# Fitting an antibody to a bacterial nucleotidyltransferase

A surface that mixes oily and charged side chains asks two things of an antibody: cover the nonpolar patches closely, and give partners to any charges that lose their water. This site, on a putative nucleotidyltransferase from Pseudomonadota, posed that problem, with aromatic rings and leucines lying among aspartates and arginines.

Target sequence: MRPSIALQQHRDRIREIALSHRVTDVRVFGSVLRGEDREGSDLDLLVDPTSETTYFDLGGIQYELSELLGLRVDVLTPGSLPERFKQKVLDEAQRV

Starting antibody Fv: VH: QVQLQESGAGLVKPSETLSLTCGVAGGSISDFAWSWIRQPPGKGLEWIGEILANGSANYNPSLKSRVTISVDTSKSQFSLKLSSVTAADTAVYYCARKDIDINGIGYLTYWGQGTLVTVSS VL: DIQMTQSPSILSASVGDRVTITCRASQSGYFYLAWYQQKPGKAPTLVIYDVDKLQSGVPSRFSGTESGTEFTLTISSLQPDDFATYYCQQNRQTRSTFGQGTKLEIK

Folding the sequences together gives this model.
């Protein structure tokens, strides 16, 4: 299943799972937004951490969404974005 | 200083399950991801998978149907099981600590010495 | 999935040479790249993380760069201790892929 289709079909559930962890927002970026996703592409998510967020939260979101959707999900924070991509991703990312 | 040591049987029969344990000394198991990597003799490195202390695991898609990684925080150990092995699974198996910060960046900073597992009748 | 292809497979060089090893990603993407050094019979050790950052204790003759989907490890003046096999690794939060390796040999 293409990530863009999975996002469309499960948008509310994706938001619910992400926000059940210690994060305050969840956005999508990358190939899904540019229409470049294919079967086997990843779903790239950007979450806003709190002062209490750990990578266990990020790993937990990734695991639960990967199981729900049957595809690979990467979960990043603004601070985890490579500097060379950071501004582009922050500008393009859209709330789930 | 963190030290990792692989242990388990060095010889496994075809179709059986390869089973290894990595002992972690000199540091907390709860704050990192824990990885298995293998290297067939004379070949390159292959990432097998990793696990967090909370039990969340990620696996190489080519191995996912046969691999299970688990963690026992009370014993400061994590383990690898690879089912239905063949000669192609003969390799040096490494355990490693994946240092990951809140920003999601991860790399393998501490490695065990590696243990050869041979699959042979 | 992103595959990492290293070149060359084997590189022969002399002490004092400037050498480069290349790793090419099969597609663009939001990932980090690391470089590891492995000597015979030993576990790999981290040399470069996040494309161009030196791991603690690694000599400054090592450096990393990126252009598009191509990543390069450079050793500016090769020392005897640098003869080894080098692996690149694509890193995302929850998965990784190694290149097939480059063996750096004397001569």
């Amino acid at each position: 299943m293409r990530p863009s289709i999975a996002l469309q079909q499960h948008r509310d559930r994706i938001r619910e799972i992400a926000l059940s962890h210690r994060v305050t927002d969840v956005r999508v970026f990358g190939s899904v937004l540019r229409g470049e996703d294919r079967e086997g592409s990843d779903l790239d998510l950007l979450v806003d951490p709190t002062s209490e967020t750990t990578y266990f939260d990020l790993g937990g979101i990734q695991y639960e969404l990967s199981e729900l959707l049957g595809l690979r999900v990467d979960v990043l924070t603004p601070g985890s974005l490579p500097e060379r991509f950071k501004q582009k991703v922050l500008d393009e990312a859209q709330r789930v | 200083q963190v030290q990792l040591q692989e242990s388990g049987a060095g010889l496994v029969k075809p179709s059986e399950t390869l089973s290894l344990t990595c002992g972690v000394a000199g540091g907390s198991i709860s704050d990192f991801a824990w990885s298995w990597i293998r290297q067939p003799p004379g070949k390159g490195l292959e990432w097998i998978g990793e696990i967090l202390a909370n039990g969340s695991a990620n696996y190489n898609p080519s191995l996912k149907s046969r691999v299970t990684i688990s963690v026992d925080t009370s014993k400061s150990q994590f383990s690898l099981k690879l089912s239905s092995v063949t000669a192609a699974d003969t390799a040096v198996y490494y355990c490693a600590r994946k240092d990951i910060d809140i920003n999601g960046i991860g790399y393998l900073t501490y490695w065990g010495q590696g243990t050869l597992v041979t699959v042979s009748s | 999935d992103i595959q990492m292809t290293q070149s060359p497979s084997i590189l022969s060089a002399s002490v004092g040479d400037r050498v480069t090893i290349t790793c090419r990603a099969s597609q663009s993407g939001y990932f980090y790249l690391a470089w590891y050094q492995q000597k015979p019979g030993k576990a790999p050790t981290l040399v470069i993380y996040d494309v161009d950052k030196l791991q603690s204790g690694v000599p400054s003759r090592f450096s990393g760069t990126e252009s598009g989907t191509e990543f390069t490890l450079t050793i500016s003046s090769l020392q005897p201790d640098d003869f080894a096999t080098y692996y690149c690794q694509q890193n995302r939060q929850t998965r990784s892929t190694f290149g097939q390796g480059t063996k750096l040999e004397i001569k």

Every structure here was computed, and every statement about binding is an inference from those models, with nothing measured. Residues are numbered sequentially along each chain, without an antibody numbering scheme.

Variant 1. Taken together, N to Y at heavy-chain position 58 and F to E at light-chain position 31 were predicted to weaken binding relative to the start. They added a ring to CDR-H2 and traded one in CDR-L1 for a negative charge. Neither the start nor this variant could be placed reliably on the target, so contacts offered no explanation. The start remained the best design so far.

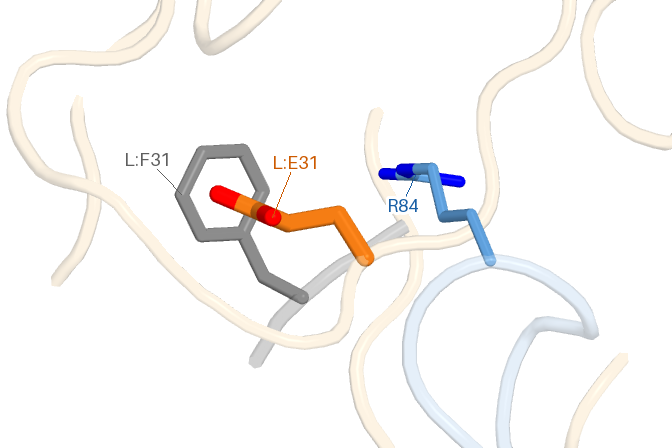
F to E at light-chain position 31 is shown near target R84, with the old side chain gray, the new one orange and the target's residues blue. In every panel, a dashed line is a polar contact in that particular model; the discussion ignores those that don't recur across predictions.

Variant 2. The antibody bearing F to K at light-chain position 31 and T to Q at light-chain position 94 was modelled as engaging the target less tightly than the start. CDR-L1 gained a positive charge and CDR-L3 a longer polar side chain, but the pose stayed uncertain. Both charges at position 31 had now fared poorly, though always alongside a second replacement that could have been responsible.

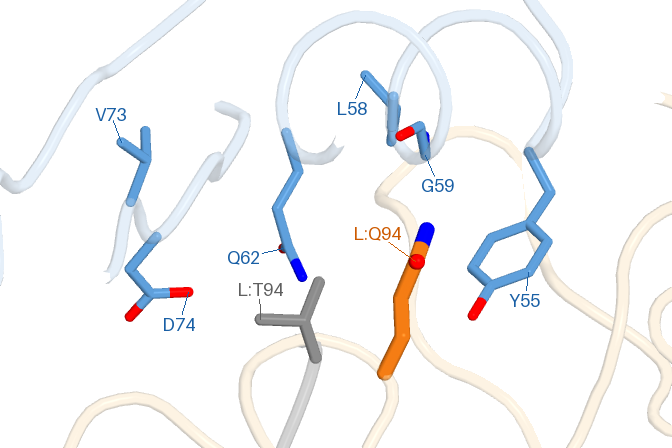
T to Q at light-chain position 94 is shown with target residues including Q62, V73 and D74.

Variant 3. Once N to Y at heavy-chain position 103 was made, the antibody was expected to bind more loosely than the start. A small amide in CDR-H3 had become a bulky ring. Without a trustworthy pose, the cause remained open, and the asparagine was kept.

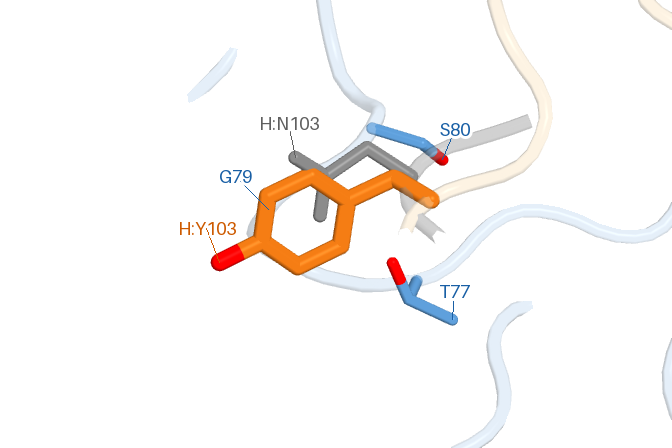
N to Y at heavy-chain position 103 is shown with target T77, G79 and S80.

Variant 4. Y to E at light-chain position 32 rendered the antibody a weaker predicted binder than the start. Glutamate is costly to take out of water, which might have mattered in this part of CDR-L1, but there were no dependable contacts to support that idea.

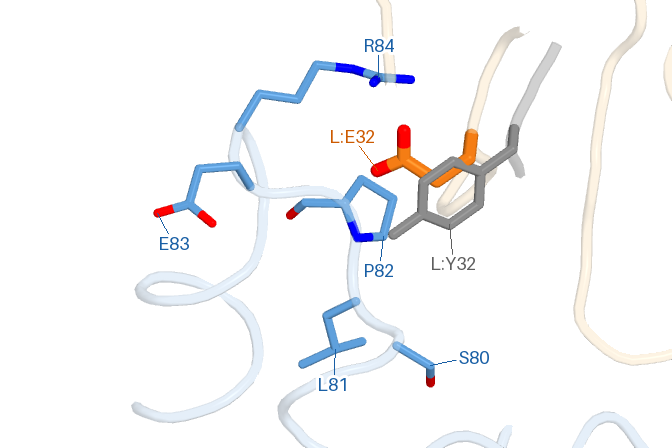
Y to E at light-chain position 32 is shown beside the target stretch from S80 to R84.

Variant 5. Taken alone, L to V at heavy-chain position 52 was predicted to bind less tightly than the start. Valine kept this CDR-H2 position nonpolar while shortening its reach. The model was too uncertain to show whether any packing was lost.

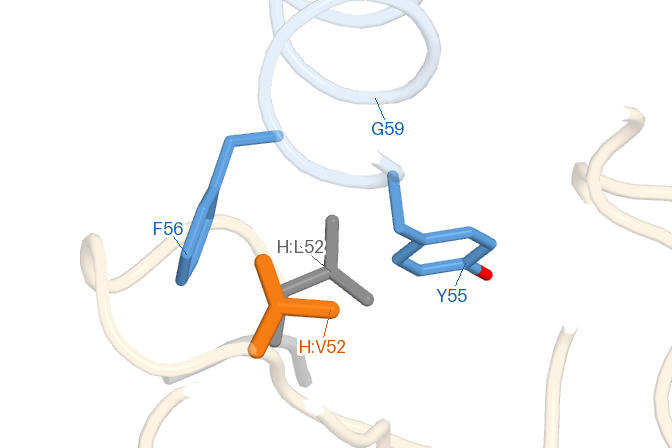
L to V at heavy-chain position 52 is shown with target Y55, F56 and G59.

Variant 6. The antibody bearing L to I at heavy-chain position 52 was computed to engage the target less tightly than the start. Its placement was again unresolved. Isoleucine matches leucine in size but, like valine, branches nearer the backbone, so shape may have mattered here.

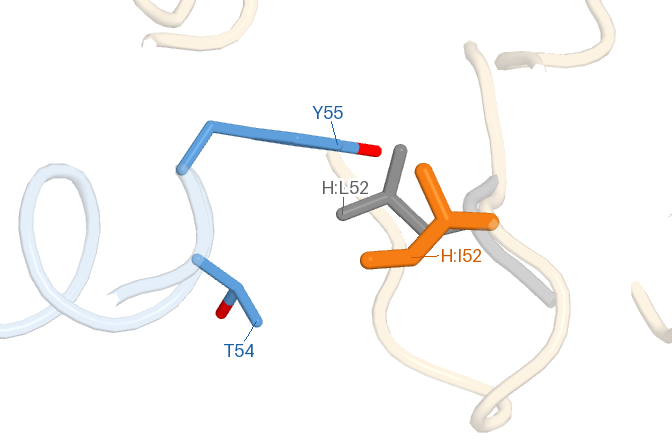
L to I at heavy-chain position 52 is shown near target T54 and Y55, with the old antibody laid onto the new pose.

Variant 7. With L to M at heavy-chain position 52 and I to F at heavy-chain position 105 in place, predicted binding was looser than for the start. Both replacements preserved hydrophobic character, with a more flexible chain in CDR-H2 and a ring in CDR-H3. No reliable pose emerged, and their effects could not be separated.

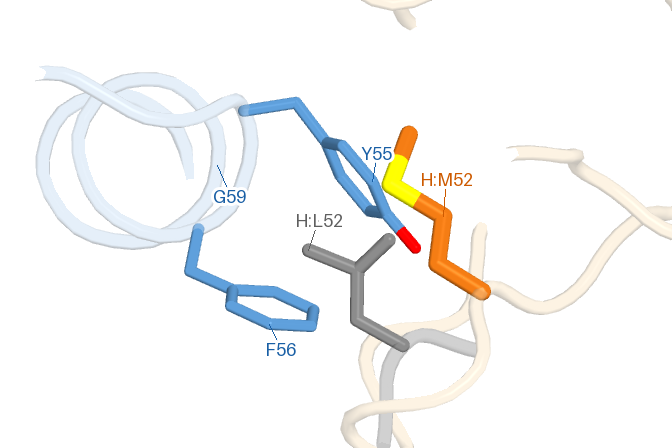
L to M at heavy-chain position 52 is shown with target Y55, F56 and G59.

Variant 8. A to V at heavy-chain position 57 and N to V at heavy-chain position 103 left the antibody with lower expected affinity than the start. The first added bulk to CDR-H2, and the second removed a hydrogen-bonding side chain from CDR-H3. The uncertain model could not say which mattered.

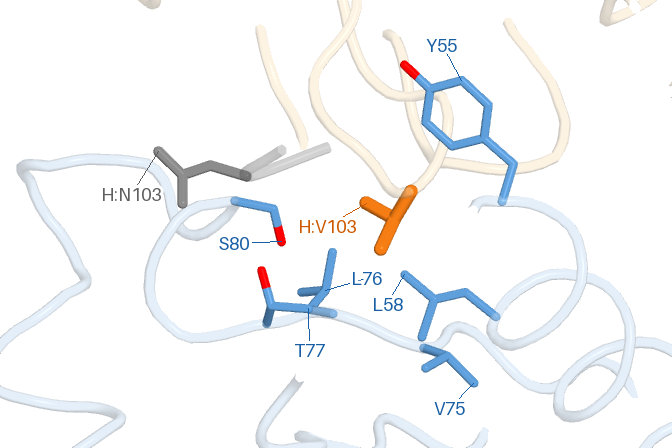
N to V at heavy-chain position 103 is shown with target residues including L76, T77 and S80, with the old antibody laid onto the new pose.

Variant 9. As a pair, G to L at light-chain position 29 and R to K at light-chain position 92 were predicted to weaken binding. CDR-L1 lost a flexible glycine, while CDR-L3 kept its charge but gave up arginine's broad hydrogen-bonding group. Contacts could not be assigned with confidence, and the start was retained.

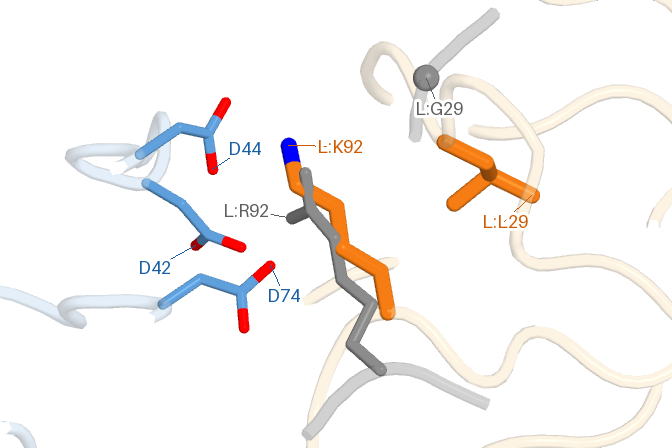
R to K at light-chain position 92 and G to L at light-chain position 29 are shown with target D42, D44 and D74.

Variant 10. The antibody bearing Q to I at light-chain position 93 was modelled as engaging the target about as tightly as the start. Exchanging an amide for a hydrocarbon in CDR-L3 did not settle the pose, and the replacement was not carried forward.

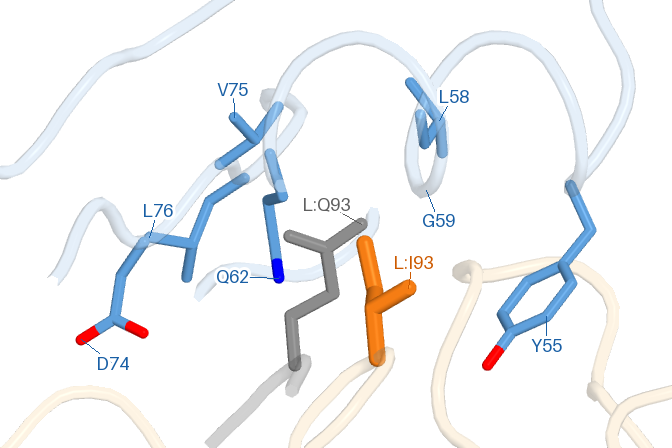
Q to I at light-chain position 93 is shown with target residues including Q62, D74, V75 and L76.

Variant 11. Once G to S at heavy-chain position 104 was made, the antibody was predicted to bind far more tightly. It now had a well-defined pose, yet the serine only grazed target Y55 and S80, too little to explain so large a gain. Serine allows fewer backbone shapes than glycine, so it may have steadied CDR-H3 and positioned its neighbours. This became the best design so far.

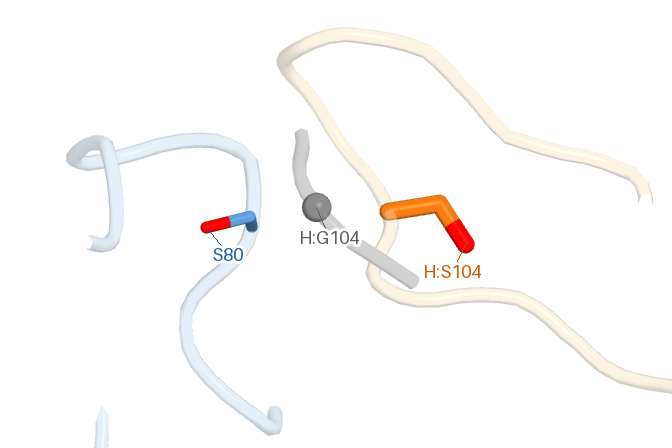
G to S at heavy-chain position 104 is shown with target S80.

Variant 12. A to Y at heavy-chain position 53 left predicted binding about level with the best design so far. The CDR-H2 alanine had just brushed target F56, whereas tyrosine rested against it. The added contact brought no evident benefit, so alanine stayed.

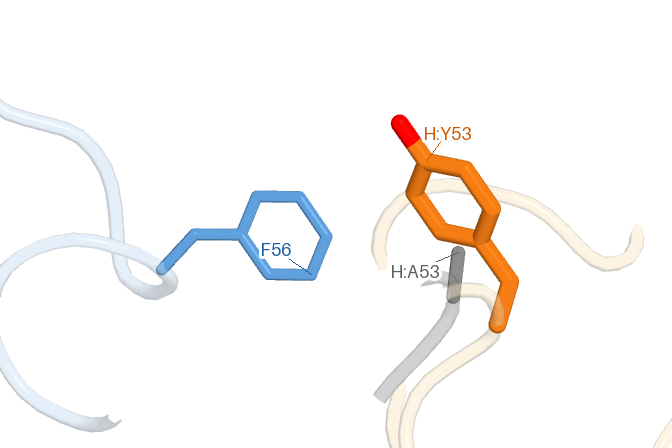
A to Y at heavy-chain position 53 is shown with target F56.

Variant 13. On its own, Y to I at light-chain position 32 was predicted to tighten binding over the best design so far. Tyrosine had leaned on target P82 and hydrogen-bonded to the backbone of target S80. Isoleucine kept the proline contact and lost that bond, while the backbone of light-chain G29 gained one to target R84. A compact nonpolar residue may have let CDR-L1 settle better, which would also fit glutamate's poor showing here. The replacement was kept.

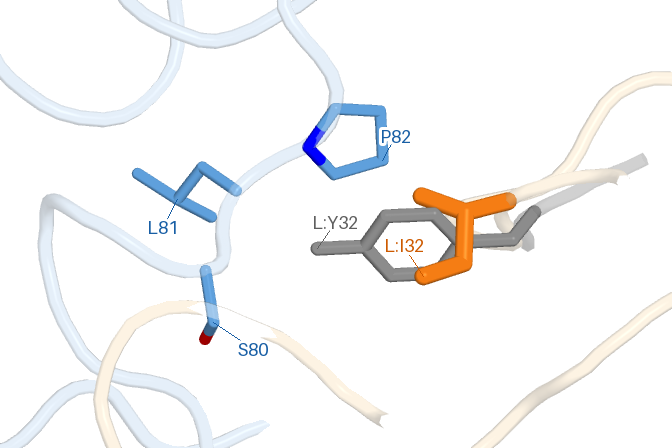
Y to I at light-chain position 32 is shown with target S80, L81 and P82.

Variant 14. The antibody bearing L to Y at heavy-chain position 52 was computed to engage the target far less tightly than the best design so far. Leucine had nestled against both target Y55 and F56. Tyrosine still touched Y55 and added a hydrogen bond to it, but lost F56. Together with the valine and isoleucine results, this suggested that leucine's particular shape suited the two rings, and leucine stayed.

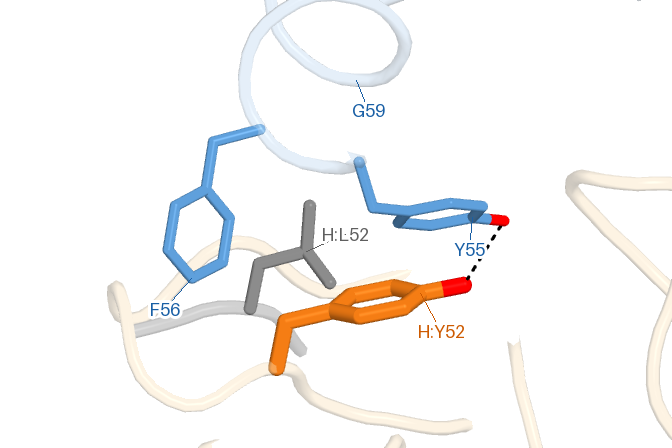
L to Y at heavy-chain position 52 is shown with target Y55, F56 and G59.

Variant 15. With N to F at heavy-chain position 58 and Q to P at light-chain position 93 in place, the antibody was expected to bind more tightly than the best design so far. Asparagine had only skimmed target Q62, whereas phenylalanine lay across the helical target residues G59, Q62 and Y63. Glutamine had contacted target Q62 and V75, hydrogen-bonding to the latter's backbone; proline instead sat against target D74 and L76. Heavy-chain S56 also gained contact with target Y63, and the backbone of light-chain T94 formed a hydrogen bond to target D74. Broader helix coverage or a stiffer CDR-L3 could have helped, but neither replacement was tested alone. Both were kept.

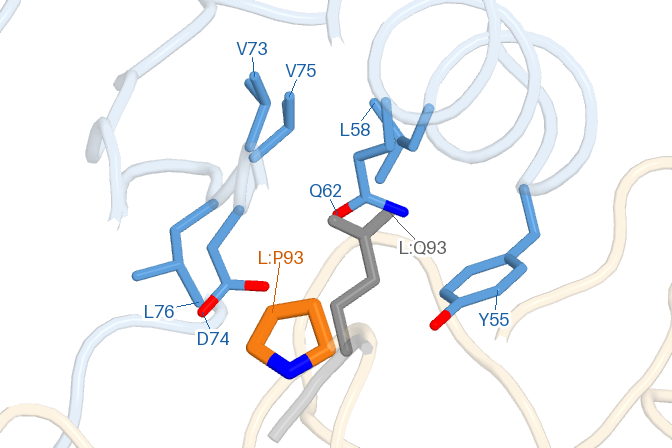
Q to P at light-chain position 93 is shown with target residues including Q62, D74, V75 and L76.

The best design overall was variant 15, which carried heavy-chain F58 and S104 with light-chain I32 and P93. It was predicted to bind far more tightly than the start.

Its sequence: VH: QVQLQESGAGLVKPSETLSLTCGVAGGSISDFAWSWIRQPPGKGLEWIGEILANGSAFYNPSLKSRVTISVDTSKSQFSLKLSSVTAADTAVYYCARKDIDINSIGYLTYWGQGTLVTVSS VL: DIQMTQSPSILSASVGDRVTITCRASQSGYFILAWYQQKPGKAPTLVIYDVDKLQSGVPSRFSGTESGTEFTLTISSLQPDDFATYYCQQNRPTRSTFGQGTKLEIK

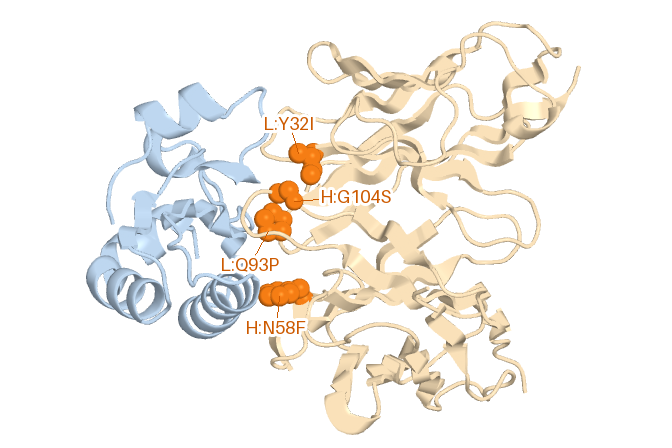
The whole final complex is shown with the target pale blue, the antibody pale orange and the side chains that differ from the start as orange spheres.

On the heavy chain, the predictions favored closely fitted nonpolar side chains: L52 against target Y55 and F56, F58 along the helix bearing target Y63, I100 and I102 around target Y55, and I105 on target L76. Heavy-chain N103 supplied a hydrogen bond to target T77. Next to it, serine was strongly preferred to glycine, perhaps for loop shape.

On the light chain, the favored design paired charges, with R92 meeting target D42, D44 and D74, and framework E66 meeting target R84. Polar light-chain T94 hydrogen-bonded to target R72 and D74. Aromatic light-chain Y30 covered target F29, G30, F85 and V89, while compact I32 and P93 rested on target P82 and L76, respectively.

The predictions argued against replacing heavy-chain L52, putting tyrosine at heavy-chain position 103 or placing glutamate at light-chain position 32. Charges at light-chain position 31 were also suspect, though tested only in pairs. Overall, they favored side chains that fitted the local shape, since an extra ring or hydrogen bond alone did not ensure tighter predicted binding.